# Shaping a minibinder against an AAA+ ATPase domain

The starting design was a 63-residue minibinder with three helices, set against a loop-rich face of its target, an AAA+ ATPase domain-containing protein from Eubacteriales. All structures and binding effects described here were predicted by computer, not measured at the bench.

Target sequence: MNLIFCGCSGSGKTTAIRRILQELHEPIYGFWTEKLAPDLDGCSPVYIHGYREPLCFDHLIGTCKNRQAEKFPEVFDSVGTTYLTDIPKGSLVVMDEIGCMESEAKEFINAIFRILDGDYRVIAAVRDKSTPLLDAVRTHHKSVCLTPESFCCQDLVSILR

Starting binder: MTEEERYEAAVERGDFPRAQQVFLRKIGEPAPADPAELAGPHPARTPAQRRRDVRIHRRTFRQ

The two are predicted to dock like this:
Amino acid sequence: MNLIFCGCSGSGKTTAIRRILQELHEPIYGFWTEKLAPDLDGCSPVYIHGYREPLCFDHLIGTCKNRQAEKFPEVFDSVGTTYLTDIPKGSLVVMDEIGCMESEAKEFINAIFRILDGDYRVIAAVRDKSTPLLDAVRTHHKSVCLTPESFCCQDLVSILR
Amino acid sequence: MTEEERYEAAVERGDFPRAQQVFLRKIGEPAPADPAELAGPHPARTPAQRRRDVRIHRRTFRQ
């Protein structure tokens, strides 16, 4: 089952995921993306990391400035893909967030769908935008789409156990 | 020595595990006490990609 959190930036998706994970005492796999505060030119770097992994200086997947993004798909395809590989069947896999920056990262996108198709319990946050990738994630036959108003943390924890 | 001076010295000598440790402390992220724990596997980088990574890291540190 794929639990897909939809909603705009700041709608509480990451906080909701964190609360669910606090109740599940098991190994956690997957990836997180983290946008840092803008630099002096208004440019915000974006990093990818694993569960409880420290940010690494060269896990830089892109930058954002003035609603424009510079994307580094080679980092997604190398580093990002490693977070989605060699995961035991039935494991809990988190993908926070599947967005637009990976749009040219073919190996990473393939890995996302191997997880969605596979024997895993998936929690994913999906950016509130219509693209071929994001629409395919939301409409995947194993996906259940959730909004901030439509779920109870305790019910989701019960489903994922 | 200030944290900014520690960071710049580490970058200048190519000690990126130490530079990363100082960076994480500044932005309030968890940082290992031993910078060697930040020396783990990294993607293969061309010299240009490495310079890009360092440039962006440095600008973010100095915000």

From the binder's second helix, Phe16 and Gln20 met target Phe57, Leu24 met Leu55, and Phe23 and Ile27 leaned on Leu36. From its third helix, Ile56 rested against target Leu60, Thr63 and Phe72, while Arg50, Arg52 and Arg59 paired with acidic target side chains. Each variant was built on and compared with the best design so far, called the reference.

## 1. E29Q

Predicted engagement of the target intensified greatly with E29Q. Glu29, in the loop after the binder's second helix, had sat near the similarly charged target Glu34. Neutral glutamine probably relieved that repulsion, and it hydrogen-bonded to the backbone of target Leu55. Binder Phe23 also shifted from target Leu36 to Leu55 and Cys56. This variant became the reference.

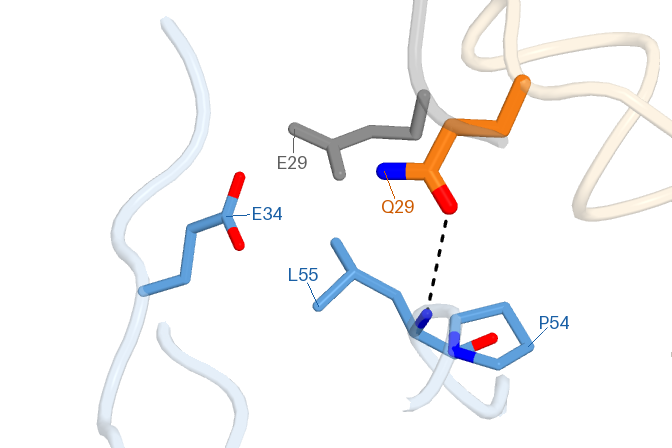
E29Q beside target Glu34, Pro54 and Leu55, with the old side chain gray, the new one orange and target residues blue. The close-ups each come from a single predicted structure, whose polar contacts are dashed; a bond that most other predictions lack is treated as absent in the text.

## 2. Y7L and I27L

When Y7L and I27L were made, modelled recognition deteriorated. On the binder's first helix, Leu7 still touched target Phe57, and on the second, Leu27 reached Leu36 as well as Leu55. However, binder Gln20 and His42 stopped packing against Phe57, and Gln29 lost its hydrogen bond, which may have outweighed the new contacts.

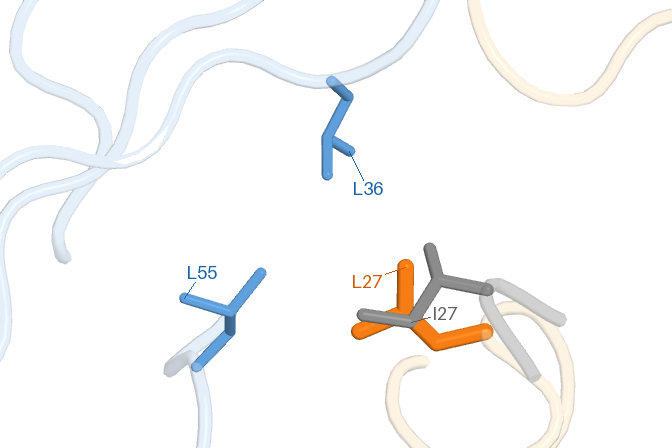
I27L with target Leu36 and Leu55.

## 3. P41R

The binder with P41R was predicted to underperform the reference by a wide margin. Pro41, in the binder's long loop, had hydrogen-bonded through its backbone to target His59. Replacing proline generally loosens a loop, but this variant could not be placed reliably on the target, so the cause remained uncertain.

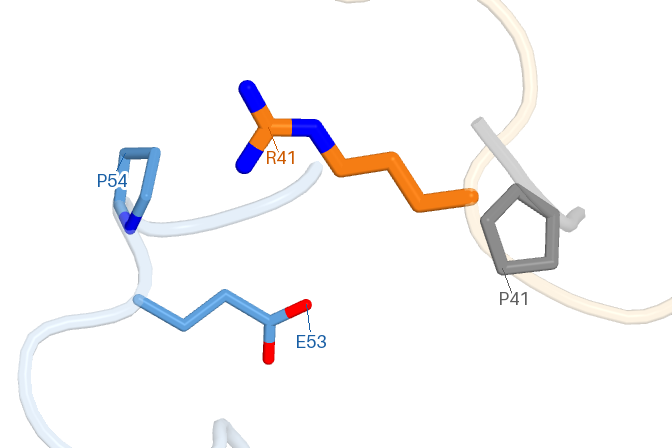
P41R with target Glu53 and Pro54.

## 4. P41R and T60L

With P41R and T60L together, computed engagement strengthened. Binder Arg41 kept the backbone bond to target His59, and also lay against Thr82 and hydrogen-bonded to it. In the binder's third helix, Thr60 had only grazed target Leu36, Asp39 and Pro45, and Leu60 merely brushed Leu36.

Adding T60L thus reversed the result of P41R alone, which such faint contacts did not explain. Leucine may have steadied the helix better than threonine. Both substitutions were carried into the new reference.

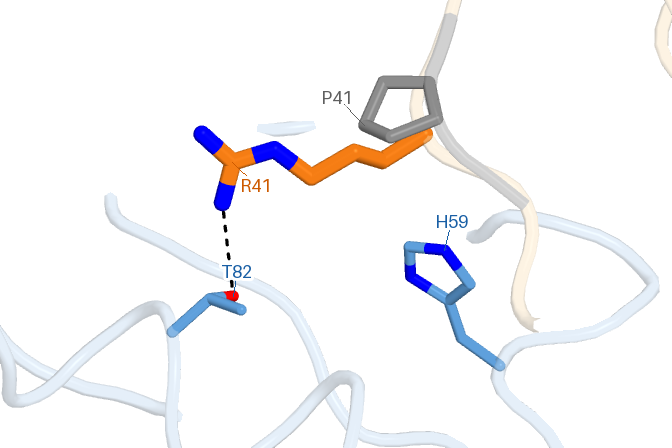
P41R with target His59 and Thr82.

## 5. Q20D and D53N

After Q20D and D53N, predicted recognition continued essentially unaltered. Binder Asp20 kept glutamine's hydrogen bond to the backbone of target Phe57 but lost the one to Leu55. In the third helix, Asn53 traded contact with target Leu60 for a hydrogen bond to Asp58. Gains and losses seemed to cancel, and the reference stayed.

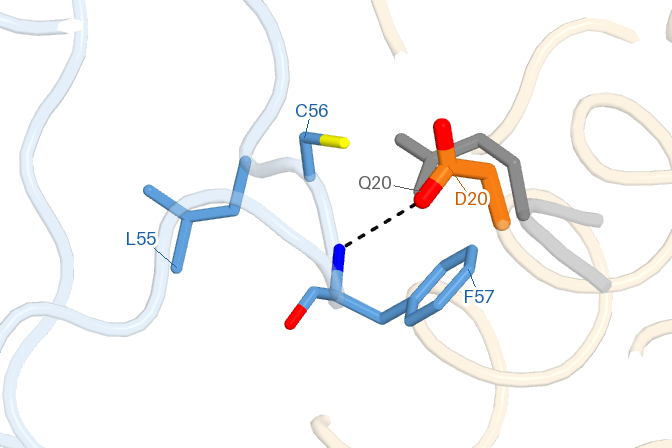
Q20D with target Leu55, Cys56 and Phe57.

## 6. Q20D and H42F

The binder with Q20D and H42F fell far below the reference in predicted binding and had no dependable placement. Its loop residue His42 had touched target Phe57 and hydrogen-bonded to Asp58, a bond that a phenylalanine ring cannot make. That cast suspicion on H42F, although Q20D had been tolerated only alongside D53N and could have shared the blame.

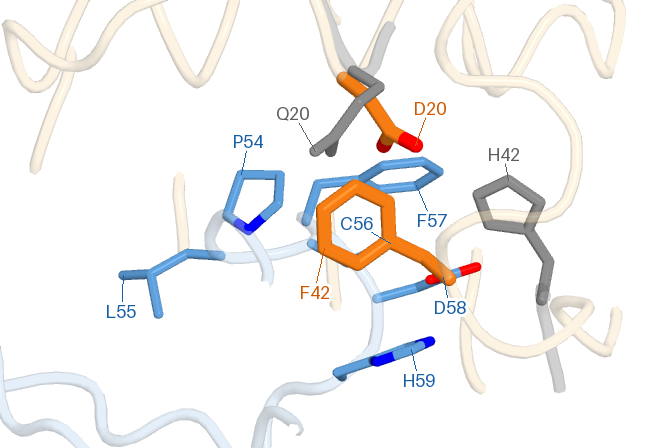
H42F and Q20D laid onto the reference pose, along target Pro54 through His59.

## 7. F16P and A19Y

Modelled engagement by the F16P and A19Y variant waned sharply. Both second-helix positions still touched target Phe57, but binder Tyr7 and Val11 lost hold of it. Proline may have distorted the start of the helix, or the bulky tyrosine may have crowded out its neighbors.

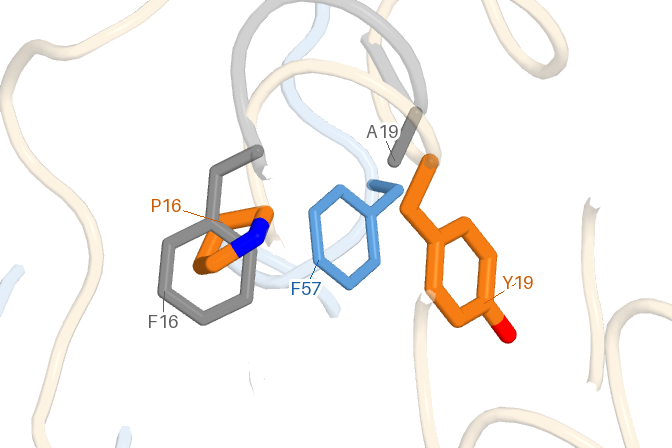
F16P and A19Y with target Phe57.

## 8. F16M and P43R

Once F16M and P43R were introduced, computed recognition declined. Binder Met16 kept phenylalanine's contact with target Phe57, though Val11 lost its own. In the loop, Arg43 retained proline's contact with target Val79 but not Asp58, and binder Arg45 and Gln49 lost their bonds to target Glu74. The rigid proline may have helped align that stretch.

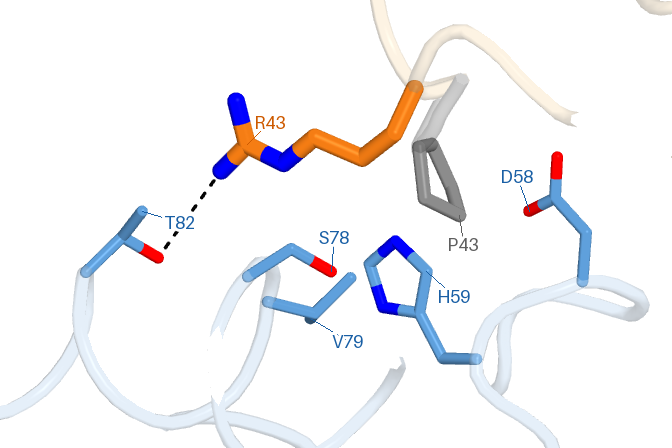
P43R with target Asp58, His59, Ser78, Val79 and Thr82.

## 9. V11F and R41L

The binder carrying V11F and R41L was expected to bind less well than the reference. Its Phe11 touched target Phe57, as valine had. Its Leu41 gave up the bonds to target His59 and Thr82 and settled against Phe57 and Asp58, while binder His42 lost its contacts with both. The rearranged loop offered a plausible cause, though neither substitution was tested alone.

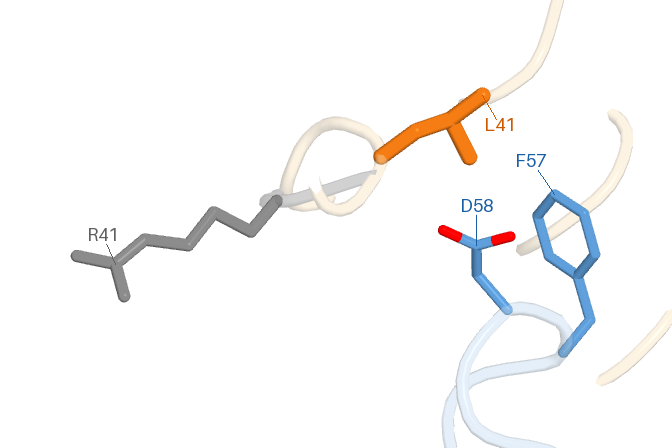
R41L with target Phe57 and Asp58, the old binder laid onto the new pose.

## 10. H57K and R62I

With H57K and R62I, predicted engagement dropped steeply, leaving no trustworthy binding arrangement. Within the binder's third helix, Arg62 had lacked a steady partner, whereas His57 had rested against target Phe57 and hydrogen-bonded to its backbone and to Tyr47. A flexible lysine would struggle to copy that geometry, making H57K the likelier culprit.

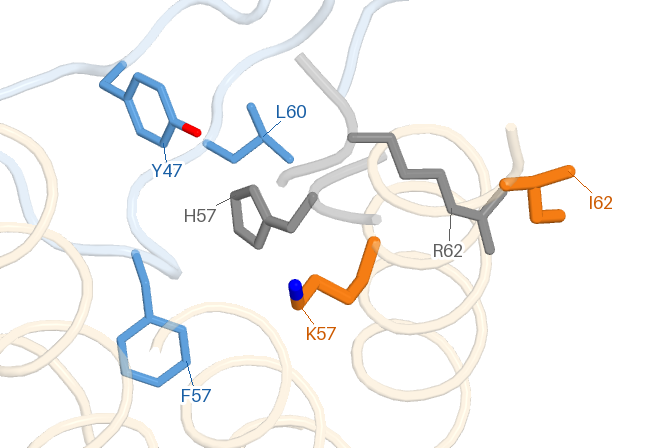
H57K and R62I laid onto the reference pose, with target Tyr47, Phe57 and Leu60.

## 11. F16Y and L60Q

When F16Y and L60Q were made, modelled recognition deteriorated severely, and the binder's position became uncertain. Its Phe16 had lain against target Phe57, while its Leu60 had only skimmed Leu36. Both substitutions added polarity to hydrophobic side chains, perhaps upsetting packing at the interface or within the binder.

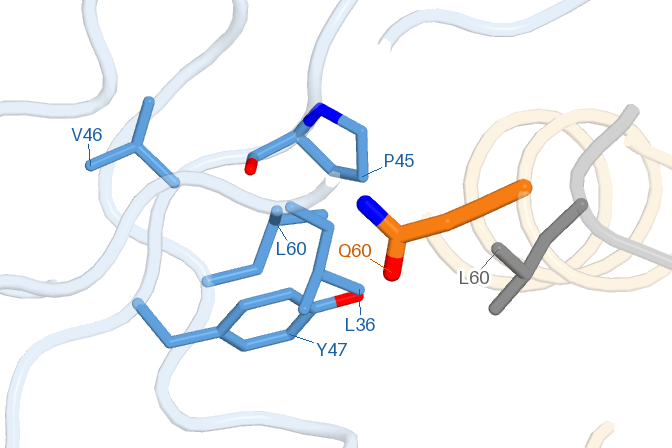
L60Q laid onto the reference pose, with target Leu36, Pro45, Val46, Tyr47 and Leu60.

## 12. L24A and Q29E

The binder with L24A and Q29E trailed the reference in predicted binding. Shortening its Leu24 removed a light touch on target Pro54 and Leu55. Binder Glu29 kept the hydrogen bond to the Leu55 backbone but again put negative charge near target Glu34. This suggested that glutamine's neutrality mattered beyond its hydrogen bond, though L24A may also have contributed.

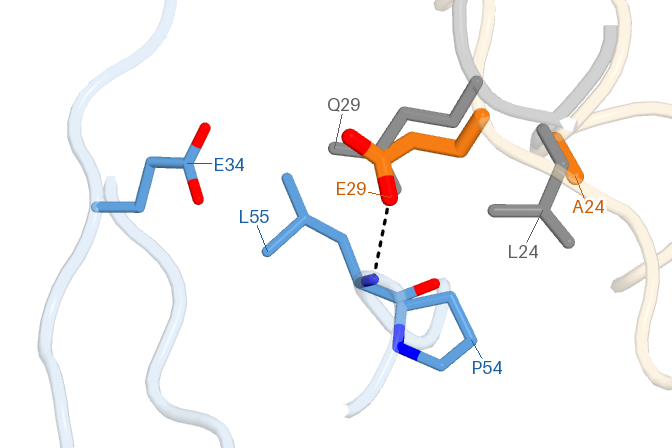
Q29E and L24A with target Glu34, Pro54 and Leu55.

## 13. P43L and R45M

Computed engagement by the P43L and R45M variant weakened drastically, and no reliable complex emerged. In the binder's loop, Pro43 had nestled against target Asp58 and Val79, and Arg45 had formed a salt bridge with Glu74. Leucine lacks proline's stiffness and methionine lacks arginine's charge, so either could have unsettled the loop.

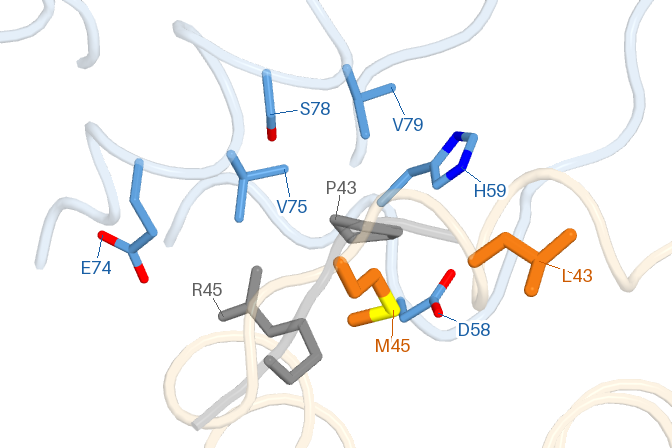
P43L and R45M laid onto the reference pose, with target residues including Asp58, Glu74 and Val79.

## 14. R62N

With R62N in place, predicted recognition stayed about the same. Arg62, at the end of the binder's third helix, had made no lasting target contact, and asparagine only brushed target Leu40. The position appeared peripheral, and the substitution was not kept.

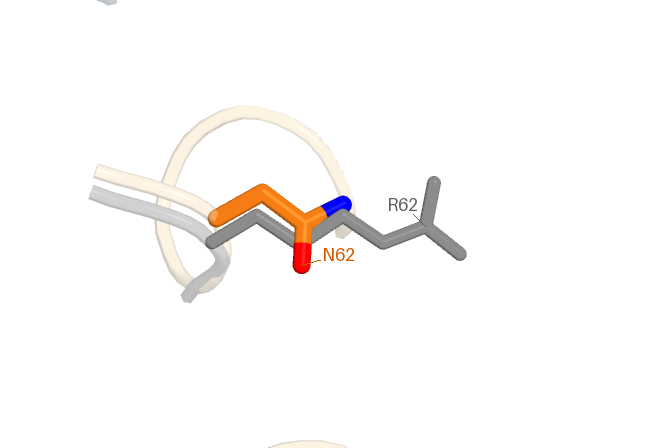
R62N, with no target residue close enough to draw.

## 15. F23H

The binder with F23H was predicted to fall far short of the reference and could not be positioned with confidence. Its Phe23 had extended from the second helix across target Tyr47, Leu55, Cys56 and Phe57. Histidine is also aromatic, but its smaller, more polar ring was probably a poor match for this largely hydrophobic patch.

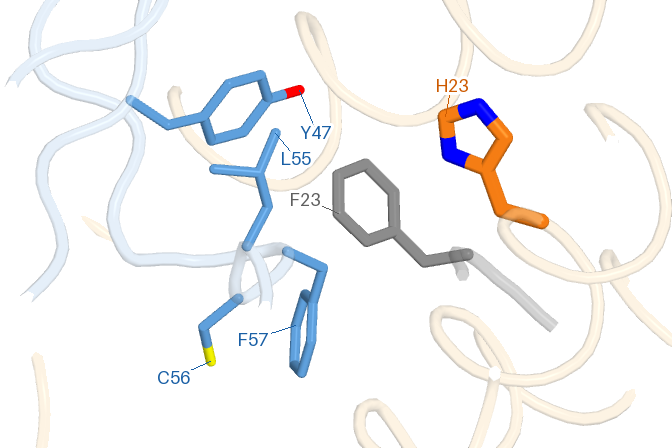
F23H laid onto the reference pose, with target Tyr47, Leu55, Cys56 and Phe57.

## 16. Q20M

Modelled engagement waned greatly with Q20M. Binder Met20 spread over target Tyr47, Leu55, Cys56 and Phe57 but lost glutamine's hydrogen bonds to the target backbone. Binder Phe23 meanwhile lost contact with Tyr47 and Leu55. Methionine seemed to sacrifice polar anchoring for surface that its neighbor had already covered.

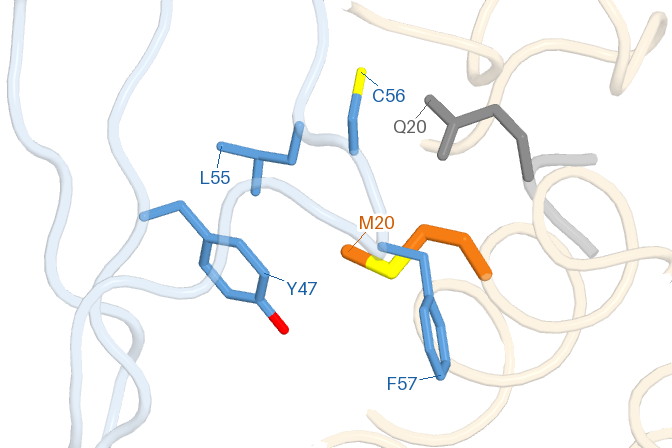
Q20M with target Tyr47, Leu55, Cys56 and Phe57.

## 17. L24I and P43R

When L24I and P43R were combined, predicted recognition deteriorated sharply. Binder Ile24, like leucine, only grazed target Pro54 and Leu55. Binder Arg43 stayed against target Val79 and bonded through its backbone to Asp58, but Arg45 and Gln49 let go of target Glu74. That loss occurred in both P43R variants, hinting that proline organized the loop, although P43R was never tested alone.

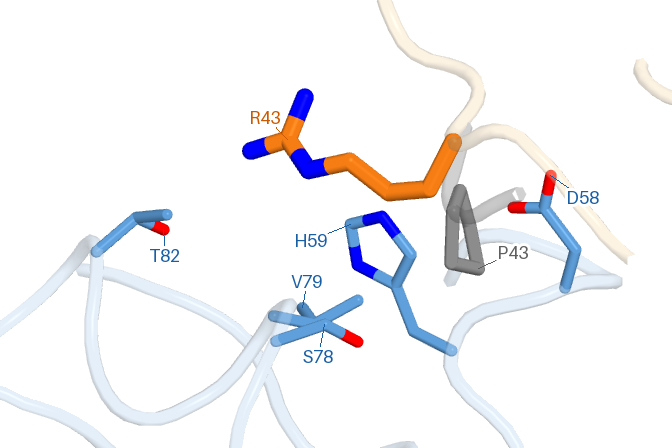
P43R with target Asp58, His59, Ser78, Val79 and Thr82.

## What the target wants from a binder

The best design was variant 4, which carried E29Q, P41R and T60L and was predicted to bind far better than the start, with a confidently modelled interface.

Final binder: MTEEERYEAAVERGDFPRAQQVFLRKIGQPAPADPAELAGRHPARTPAQRRRDVRIHRRLFRQ

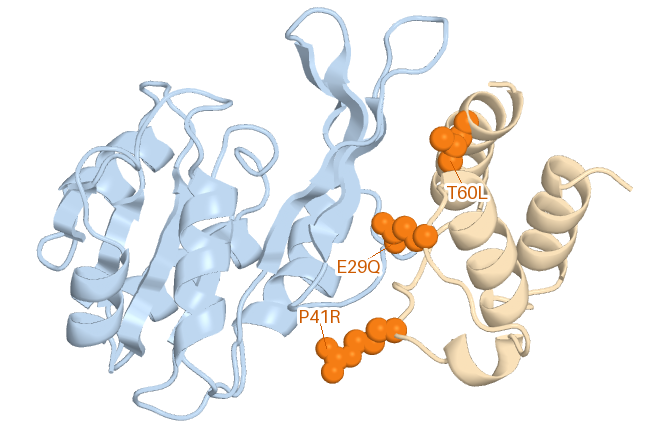
The whole final complex, with the target pale blue, the binder pale orange and the side chains from E29Q, P41R and T60L as orange spheres.

The predictions favored a binder that surrounded target Phe57, here with Tyr7, Val11, Phe16, Ala19 and Phe23, the last preferring a hydrophobic ring to a polar one. They also favored hydrogen bonds to the nearby target backbone: a polar side chain at binder position 20, neutral glutamine at 29 and, probably, histidine at 57.

In the binder's long loop, the preferred arrangement had His42 bonding to target Asp58, Pro43 against Val79 and positively charged Arg45 facing Glu74. Binder Arg41 was favored only together with T60L. The third helix supplied hydrophobic Ile56 against target Leu60 and Phe72, plus salt bridges from Arg52 and Arg59, though these positions were never varied.

The predictions argued against negative charge near target Glu34, against swapping hydrogen-bonding side chains for greasy ones and, more tentatively, against replacing binder Phe16 or Pro43. Touching more of the target did not improve predicted binding when it came at the cost of these anchors.